The target is a bacterial monooxygenase.

Target sequence: MTTERVFMTDAVEYDAVGPIMRSGDIADAVIDAVAEDNPGRDVYVTDRGDYLHIHTLMDCRLTRASLERNLGRSYDLSMLEIEMPSFAGRMQTSDKEYRWYLKS

Starting binder: GTFGPEYYLELEGLPGVPPIPLNPESNAIMNIFVERAEAEEAAEIVRKELEKKGLTVFEAEIVYDDDSDIARVEIRKKQ

Predicted complex (target, then binder):
């Protein structure tokens, strides 16, 4: 049990957003890239064995630049969806970033 | 939002789909990618599992993308 997160539930939105990824090197790099791309936000990782849930509250950004840096190679962001069978929130995509969010 | 009770919706009729976390205290919308041609059947599988688990505060809706062979099943709390 994380004591900090328990206290957050008394006053904070419970609305986590972000991808659910197949476990592997892509998902591992996404964890690090999301941490870099969302400064000032806690990154929650739930390891369910074959799948990882990689989430932030309300707004989760993943850039191609950060993902490639953490992978150590070029990576077309369109290939991310092969590794991401599900996600929380709404999703906005481009060739340079993916963003998961709540609110219109 | 993973604080408080979590439910995992197991979708055995949909190969390759992970257990879906659902939290009645959360406003998050869960999404599952499905083949466009199978979207109606997939949504019905989700609805049946929601009923079976007593998660009737949630509903499922299909979202189609233009010119795509991929659709999504959105799971969210009823309005």
């Amino acid at each position: 049990m994380t004591t900090e997160r328990v206290f957050m539930t008394d006053a904070v939105e419970y609305d986590a957003v972000g991808p659910i990824m197949r476990s592997g090197d892509i998902a591992d790099a996404v964890i690090d890239a999301v941490a870099e791309d969302n400064p000032g936000r806690d990154v929650y990782v739930t390891d369910r064995g074959d799948y990882l849930h990689i989430h932030t509250l309300m707004d989760c950004r993943l850039t191609r630049a950060s993902l490639e840096r953490n992978l150590g190679r070029s990576y077309d962001l369109s290939m991310l969806e092969i590794e991401m069978p599900s996600f929380a929130g709404r999703m906005q995509t481009s060739d340079k970033e993916y963003r998961w969010y709540l609110k219109s | 939002g993973t604080f408080g009770p979590e439910y995992y919706l197991e979708l055995e009729g949909l190969p390759g789909v992970p257990p879906i976390p659902l939290n009645p205290e959360s406003n998050a919308i869960m999404n599952i990618f499905v083949e466009r041609a199978e979207a109606e059947e997939a949504a019905e599988i989700v609805r049946k599992e929601l009923e079976k688990k007593g998660l009737t505060v949630f509903e499922a809706e299909i979202v189609y993308d233009d010119d795509s062979d991929i659709a999504r099943v959105e799971i969210r709390k009823k309005q």

All structures and binding outcomes here are computed predictions, not laboratory measurements.

## Candidate 1

Is N31I worth pursuing? No, it is predicted to bind far worse. In the binder's third strand, N31 pairs backbones with target F87, while its side chain hydrogen-bonds to the target backbone at F87 and G89. Isoleucine cannot make those side-chain bonds, which may help explain why no reliable binding pose emerges.

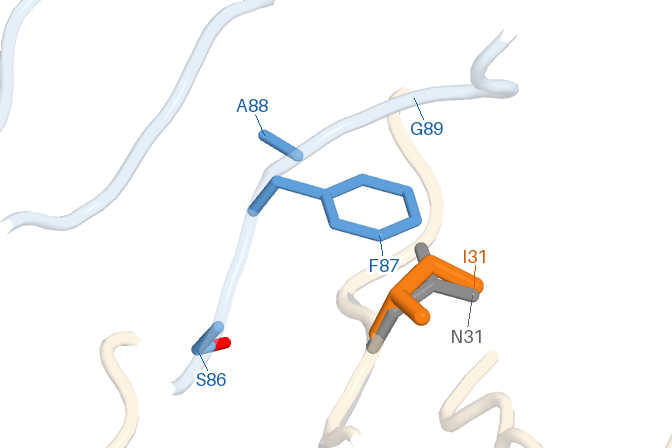
N31I beside target S86, F87, A88 and G89, with the old side chain gray, the new one orange and the target blue. The close-ups each come from a single predicted structure, whose polar contacts are dashed; only those that persist from model to model count as bonds in the text.

## Candidate 2

Will I29Y+N31S+I45E let the binder engage the target more strongly? No, weaker binding is predicted. Binder loop residue Y29 adds a hydrogen bond to target R90, and position 45, in the binder's helix, stays off the interface. S31 keeps the backbone pairing with target F87 but loses asparagine's other hydrogen bonds, a plausible cause that is not tested separately.

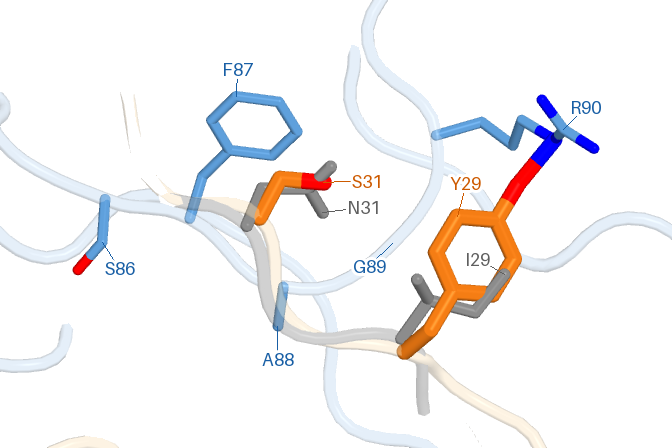
N31S and I29Y beside target residues S86 to R90.

## Candidate 3

Is T2N+F33L+E51A a help, a hindrance, or neither? A help to predicted binding, and it becomes the parent sequence. In the third strand, L33 keeps the backbone bond to target P85 and the packing on F87, but trades packing on M84 and P85 for E81. Binder loop position 2 now grazes target V12 instead of Y14, and helix position 51 makes no lasting contact. Binder Y8 also gains a hydrogen bond to target R48. No single substitution can take the credit.

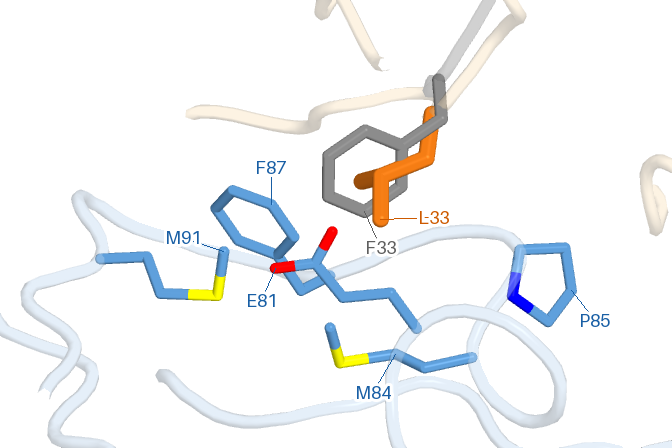
F33L among target E81, M84, P85 and F87.

## Candidate 4

Does N2L+I32K merit pursuing? No, its modelled binding is far worse, with no dependable pose. In the parent sequence, N2 only grazes target V12, and third-strand I32 only brushes target P85 and S86. Such light contacts do not explain so large a loss.

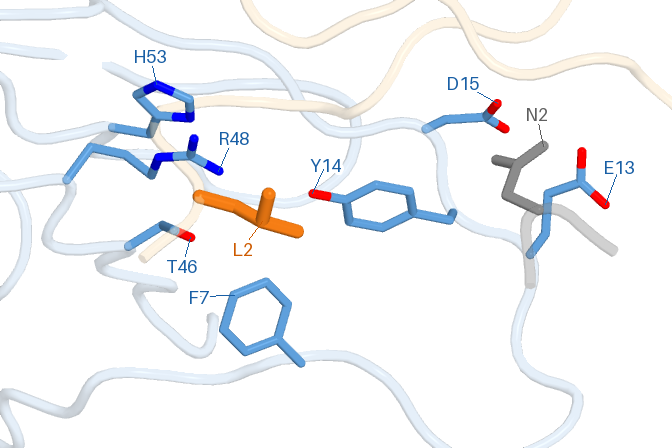
N2L laid onto the parent's pose, with target residues including F7, E13, Y14 and D15.

## Candidate 5

Will Y8L+N31H strengthen the binder's hold? No, the hold is predicted to weaken. H31 preserves asparagine's contacts. In the first strand, L8 still rests against target R48 but loses tyrosine's hydrogen bond to it and the packing on target H53. These losses may outweigh a new salt bridge from binder E6 to target R48, though histidine could share the blame.

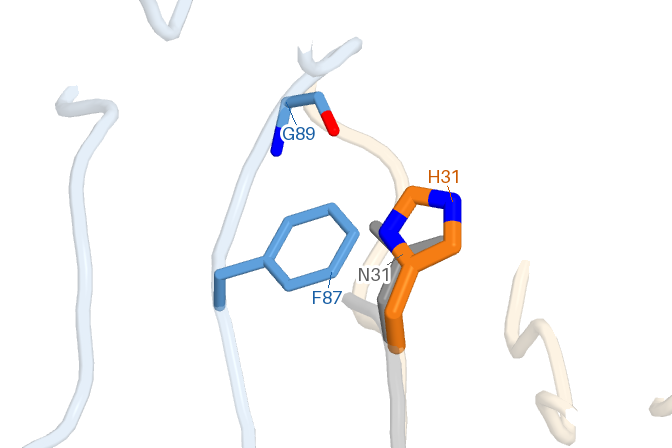
N31H beside target F87 and G89.

## Candidate 6

What is the verdict on N2D+P18E+L33P? A major hindrance to predicted binding. Binder loop residue E18 gains a salt bridge to target R48 but gives up packing on P85, and D2 makes no lasting contact. Proline has no backbone NH, so binder P33 loses the bond to target P85. A weakened strand pairing is a likely contributor.

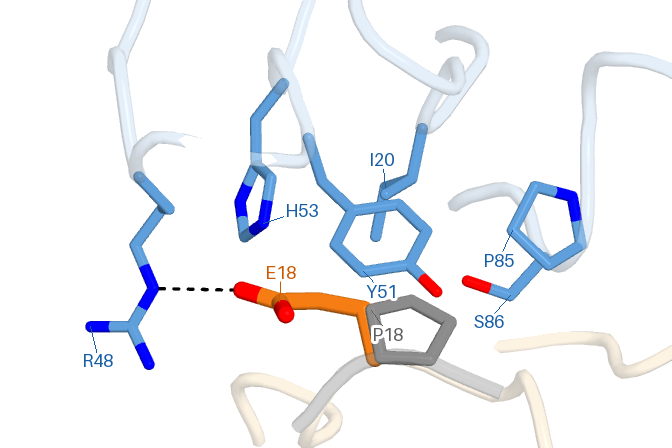
P18E with target I20, R48, Y51 and P85.

## Candidate 7

Is F3Y+M30G worth taking further? No, it is computed to bind far worse. Binder loop residue F3 lies against target A11 and V12, whereas Y3 finds no stable contact. In the third strand, glycine removes the side chain that covers target A88 and may also loosen the backbone. Either substitution could be responsible.

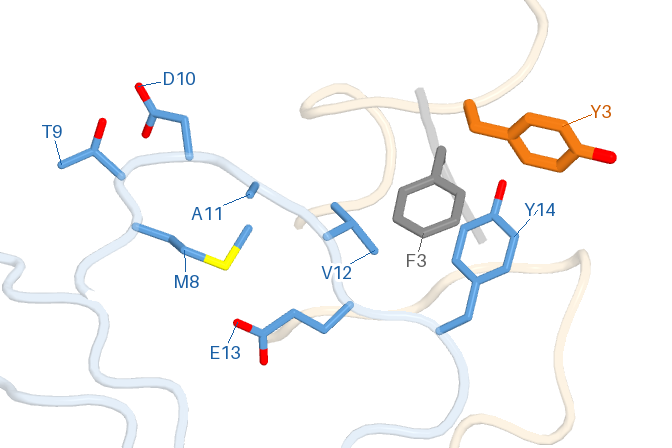
F3Y beside target residues M8 to Y14.

## Candidate 8

Will E25K let the binder engage more strongly? No, predicted binding is about the same, and the substitution is not kept here. Lysine brings this binder loop position against target Y14, but contacts lapse elsewhere, including the hydrogen bond from binder Y8 to target R48. The changes may cancel out.

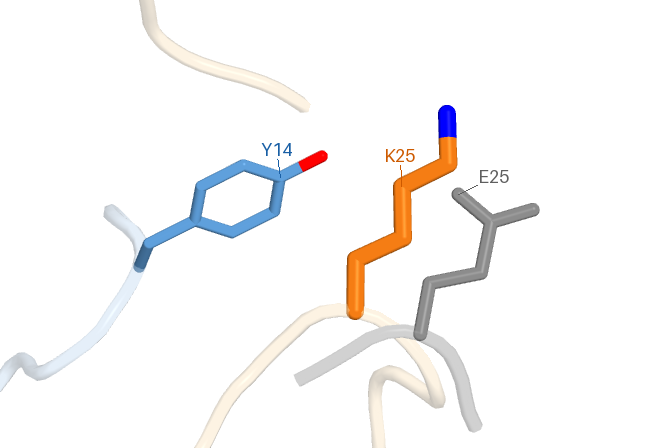
E25K beside target Y14.

## Candidate 9

Does P18L help, hinder, or do neither? It greatly hinders predicted binding. Binder P18 nestles against target I20, Y51 and P85. Leucine loses the I20 contact, and the backbone bond from binder N31 to target S86 also disappears. Proline's compact, rigid ring probably shapes the loop to fit this patch.

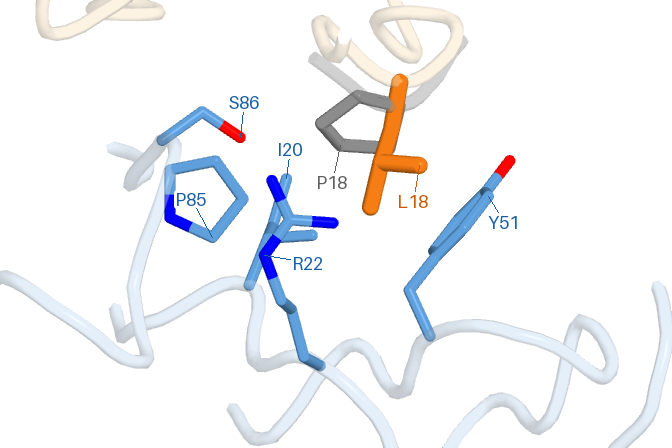
P18L with target I20, R22, Y51 and P85.

## Candidate 10

Is N31W worth pursuing? No, it is expected to bind far worse. W31 retains the contacts with target S86, F87 and G89, but binder I29 no longer leans on target G89 and L102, and binder F3 leaves target V12. The bulky ring may disturb its neighbours, although the contacts hardly account for the size of the drop.

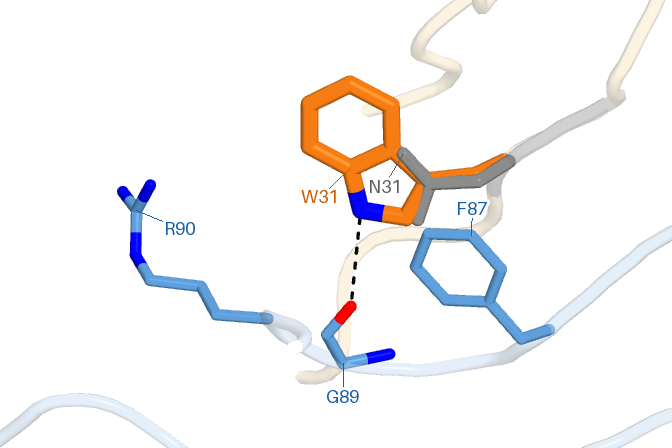
N31W beside target F87, G89 and R90.

## Candidate 11

Will N2Y+M30I tighten the interaction? No, it is predicted to be weaker. Y2 spreads over target M8, A11, E13 and Y44, and the binder's N-terminus gains backbone bonds to target V12 and Y14. I30 still meets target A88, while binder Y8 loses its hydrogen bond to target R48. The contacts give no clear cause, but they show that a broader interface need not be a better one.

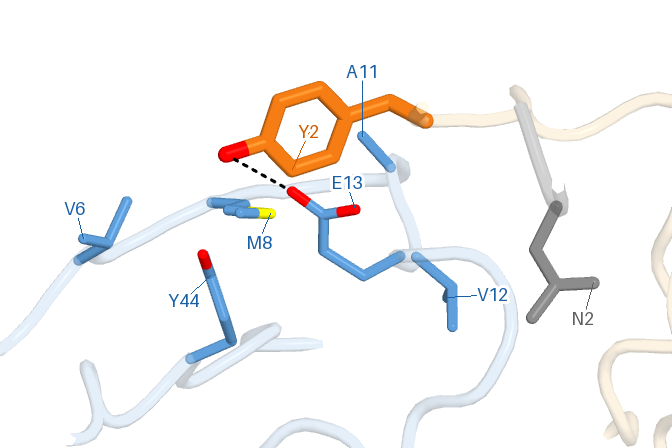
N2Y with target M8, A11, E13 and Y44, the parent binder laid onto the new pose.

## Candidate 12

Is N31L a help, a hindrance, or neither? A severe hindrance to predicted binding, leaving no trustworthy pose. Leucine is close to asparagine in size but cannot hydrogen-bond through its side chain to the backbone of target G89. Together with N31I, this suggests that polarity matters here.

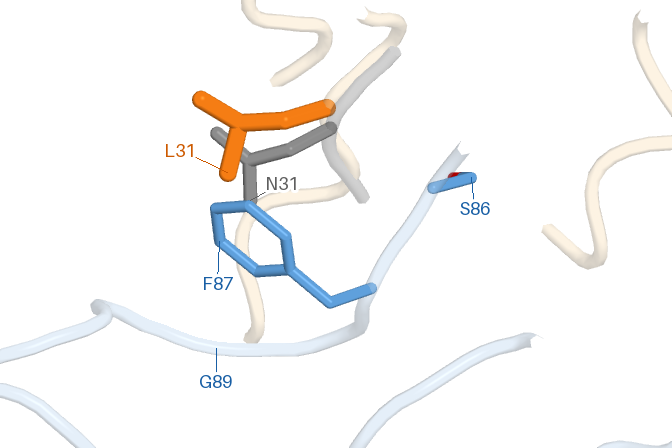
N31L beside target S86, F87 and G89.

## Candidate 13

Is E6L+P21N+I32E worth following up? No, predicted binding is far worse, and the binder cannot be placed with confidence. In the parent sequence, second-strand P21 sits against target I20 and H53, first-strand E6 has no lasting contact, and I32 skims target P85 and S86. Losing proline's packing is one plausible cause, but position 32 also changes in candidate 4, which fares similarly.

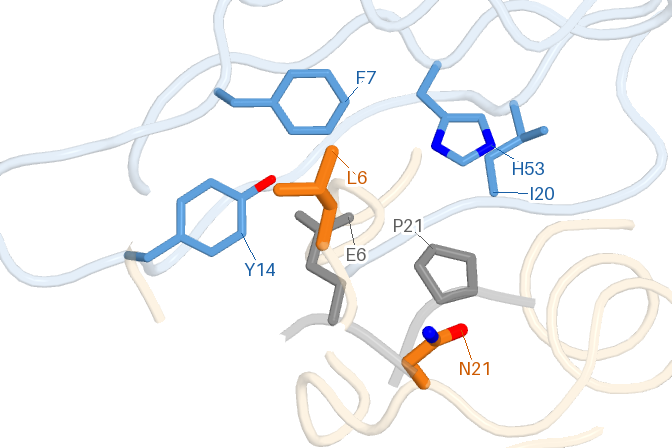
P21N and E6L laid onto the parent's pose, with target F7, Y14, I20 and H53.

## Candidate 14

Will F3V+M30R+I70Y make the binder engage more strongly? No, far less strongly in the prediction. V3 loses phenylalanine's packing on target A11 and V12, R30 still contacts target A88, and fifth-strand Y70 settles against target E81. Binder E74 gains a salt bridge to target R90, while binder P18 slips off target I20. The lost nonpolar packing may matter more than the additions.

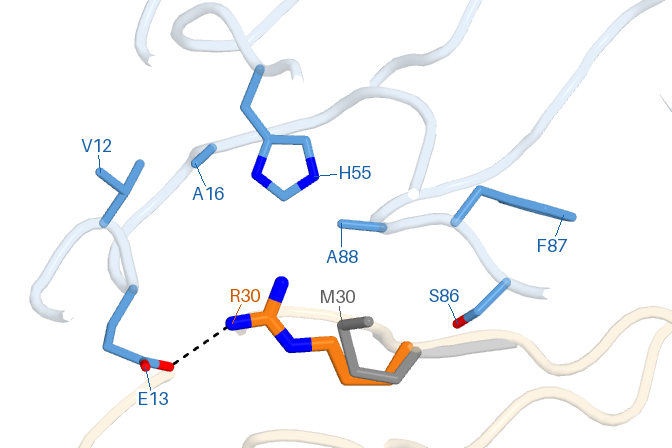
M30R with target residues including S86, F87 and A88.

## Candidate 15

What is the verdict on M30Q? It helps predicted binding and becomes the parent sequence. Glutamine lies against target A88 as methionine does, with similar reach but a polar tip. Binder N23 gains contact with target Y14, while binder F3 and I29 lose some packing. The gain belongs to this substitution, though the contacts do not show why.

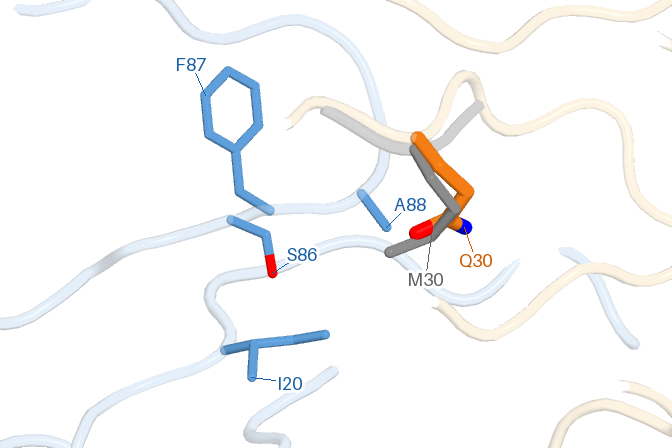
M30Q with target I20, S86, F87 and A88.

## Candidate 16

Is E25K+A28V worth pursuing? Yes, it is predicted to bind better, and both substitutions are kept. Binder loop residue A28 only skims the target, whereas the larger valine packs against target D15, V17 and A88. Position 25 contacts target Y14 both before and after. Since E25K alone makes little difference in an earlier parent sequence, better filling by valine is the likelier cause, though A28V is not tested alone.

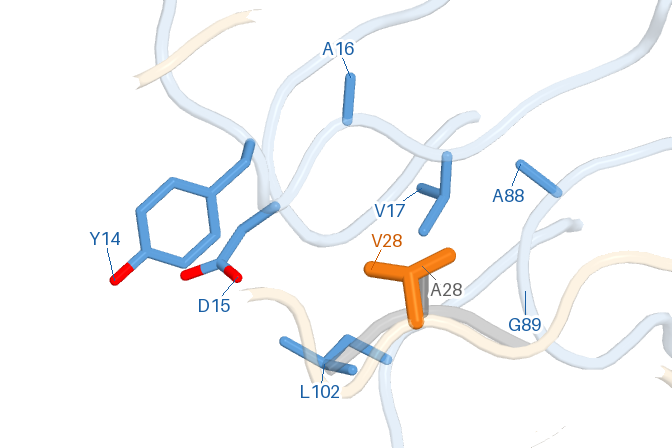
A28V among target residues including D15, V17 and A88.

## What the target wants

The best design is candidate 16, which carries T2N+E25K+A28V+M30Q+F33L+E51A and is predicted to bind far better than the starting binder.

Final sequence: GNFGPEYYLELEGLPGVPPIPLNPKSNVIQNILVERAEAEEAAEIVRKELAKKGLTVFEAEIVYDDDSDIARVEIRKKQ

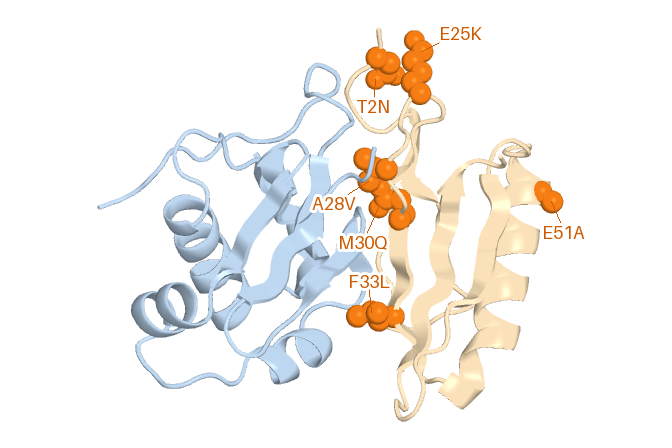
The whole final complex, with the target pale blue, the binder pale orange and the side chains that differ from the start as orange spheres.

The predictions favor a binder that pairs its backbone with the target's, joining binder I29, N31 and L33 to target G89, F87 and P85 respectively. Position 31 does best as asparagine, compact and able to hydrogen-bond to the target backbone. Around it, the favored design has a small branched valine at 28, glutamine at 30 over target A88, and a nonpolar leucine at 33 against target F87.

The predictions also favor keeping binder P18 against target I20, Y51 and P85. Aromatic Y8 and compact P21, both on target H53, and aromatic F3, on target A11, appear worth keeping too, though they are changed only in combinations.

They argue against isoleucine, leucine or tryptophan at binder position 31 and leucine at 18. With less certainty, they discourage glycine at 30, a charge at 32 and proline at 33. Added salt bridges or a broader contact surface do not improve predicted binding in the candidates where they come with losses at the existing interface.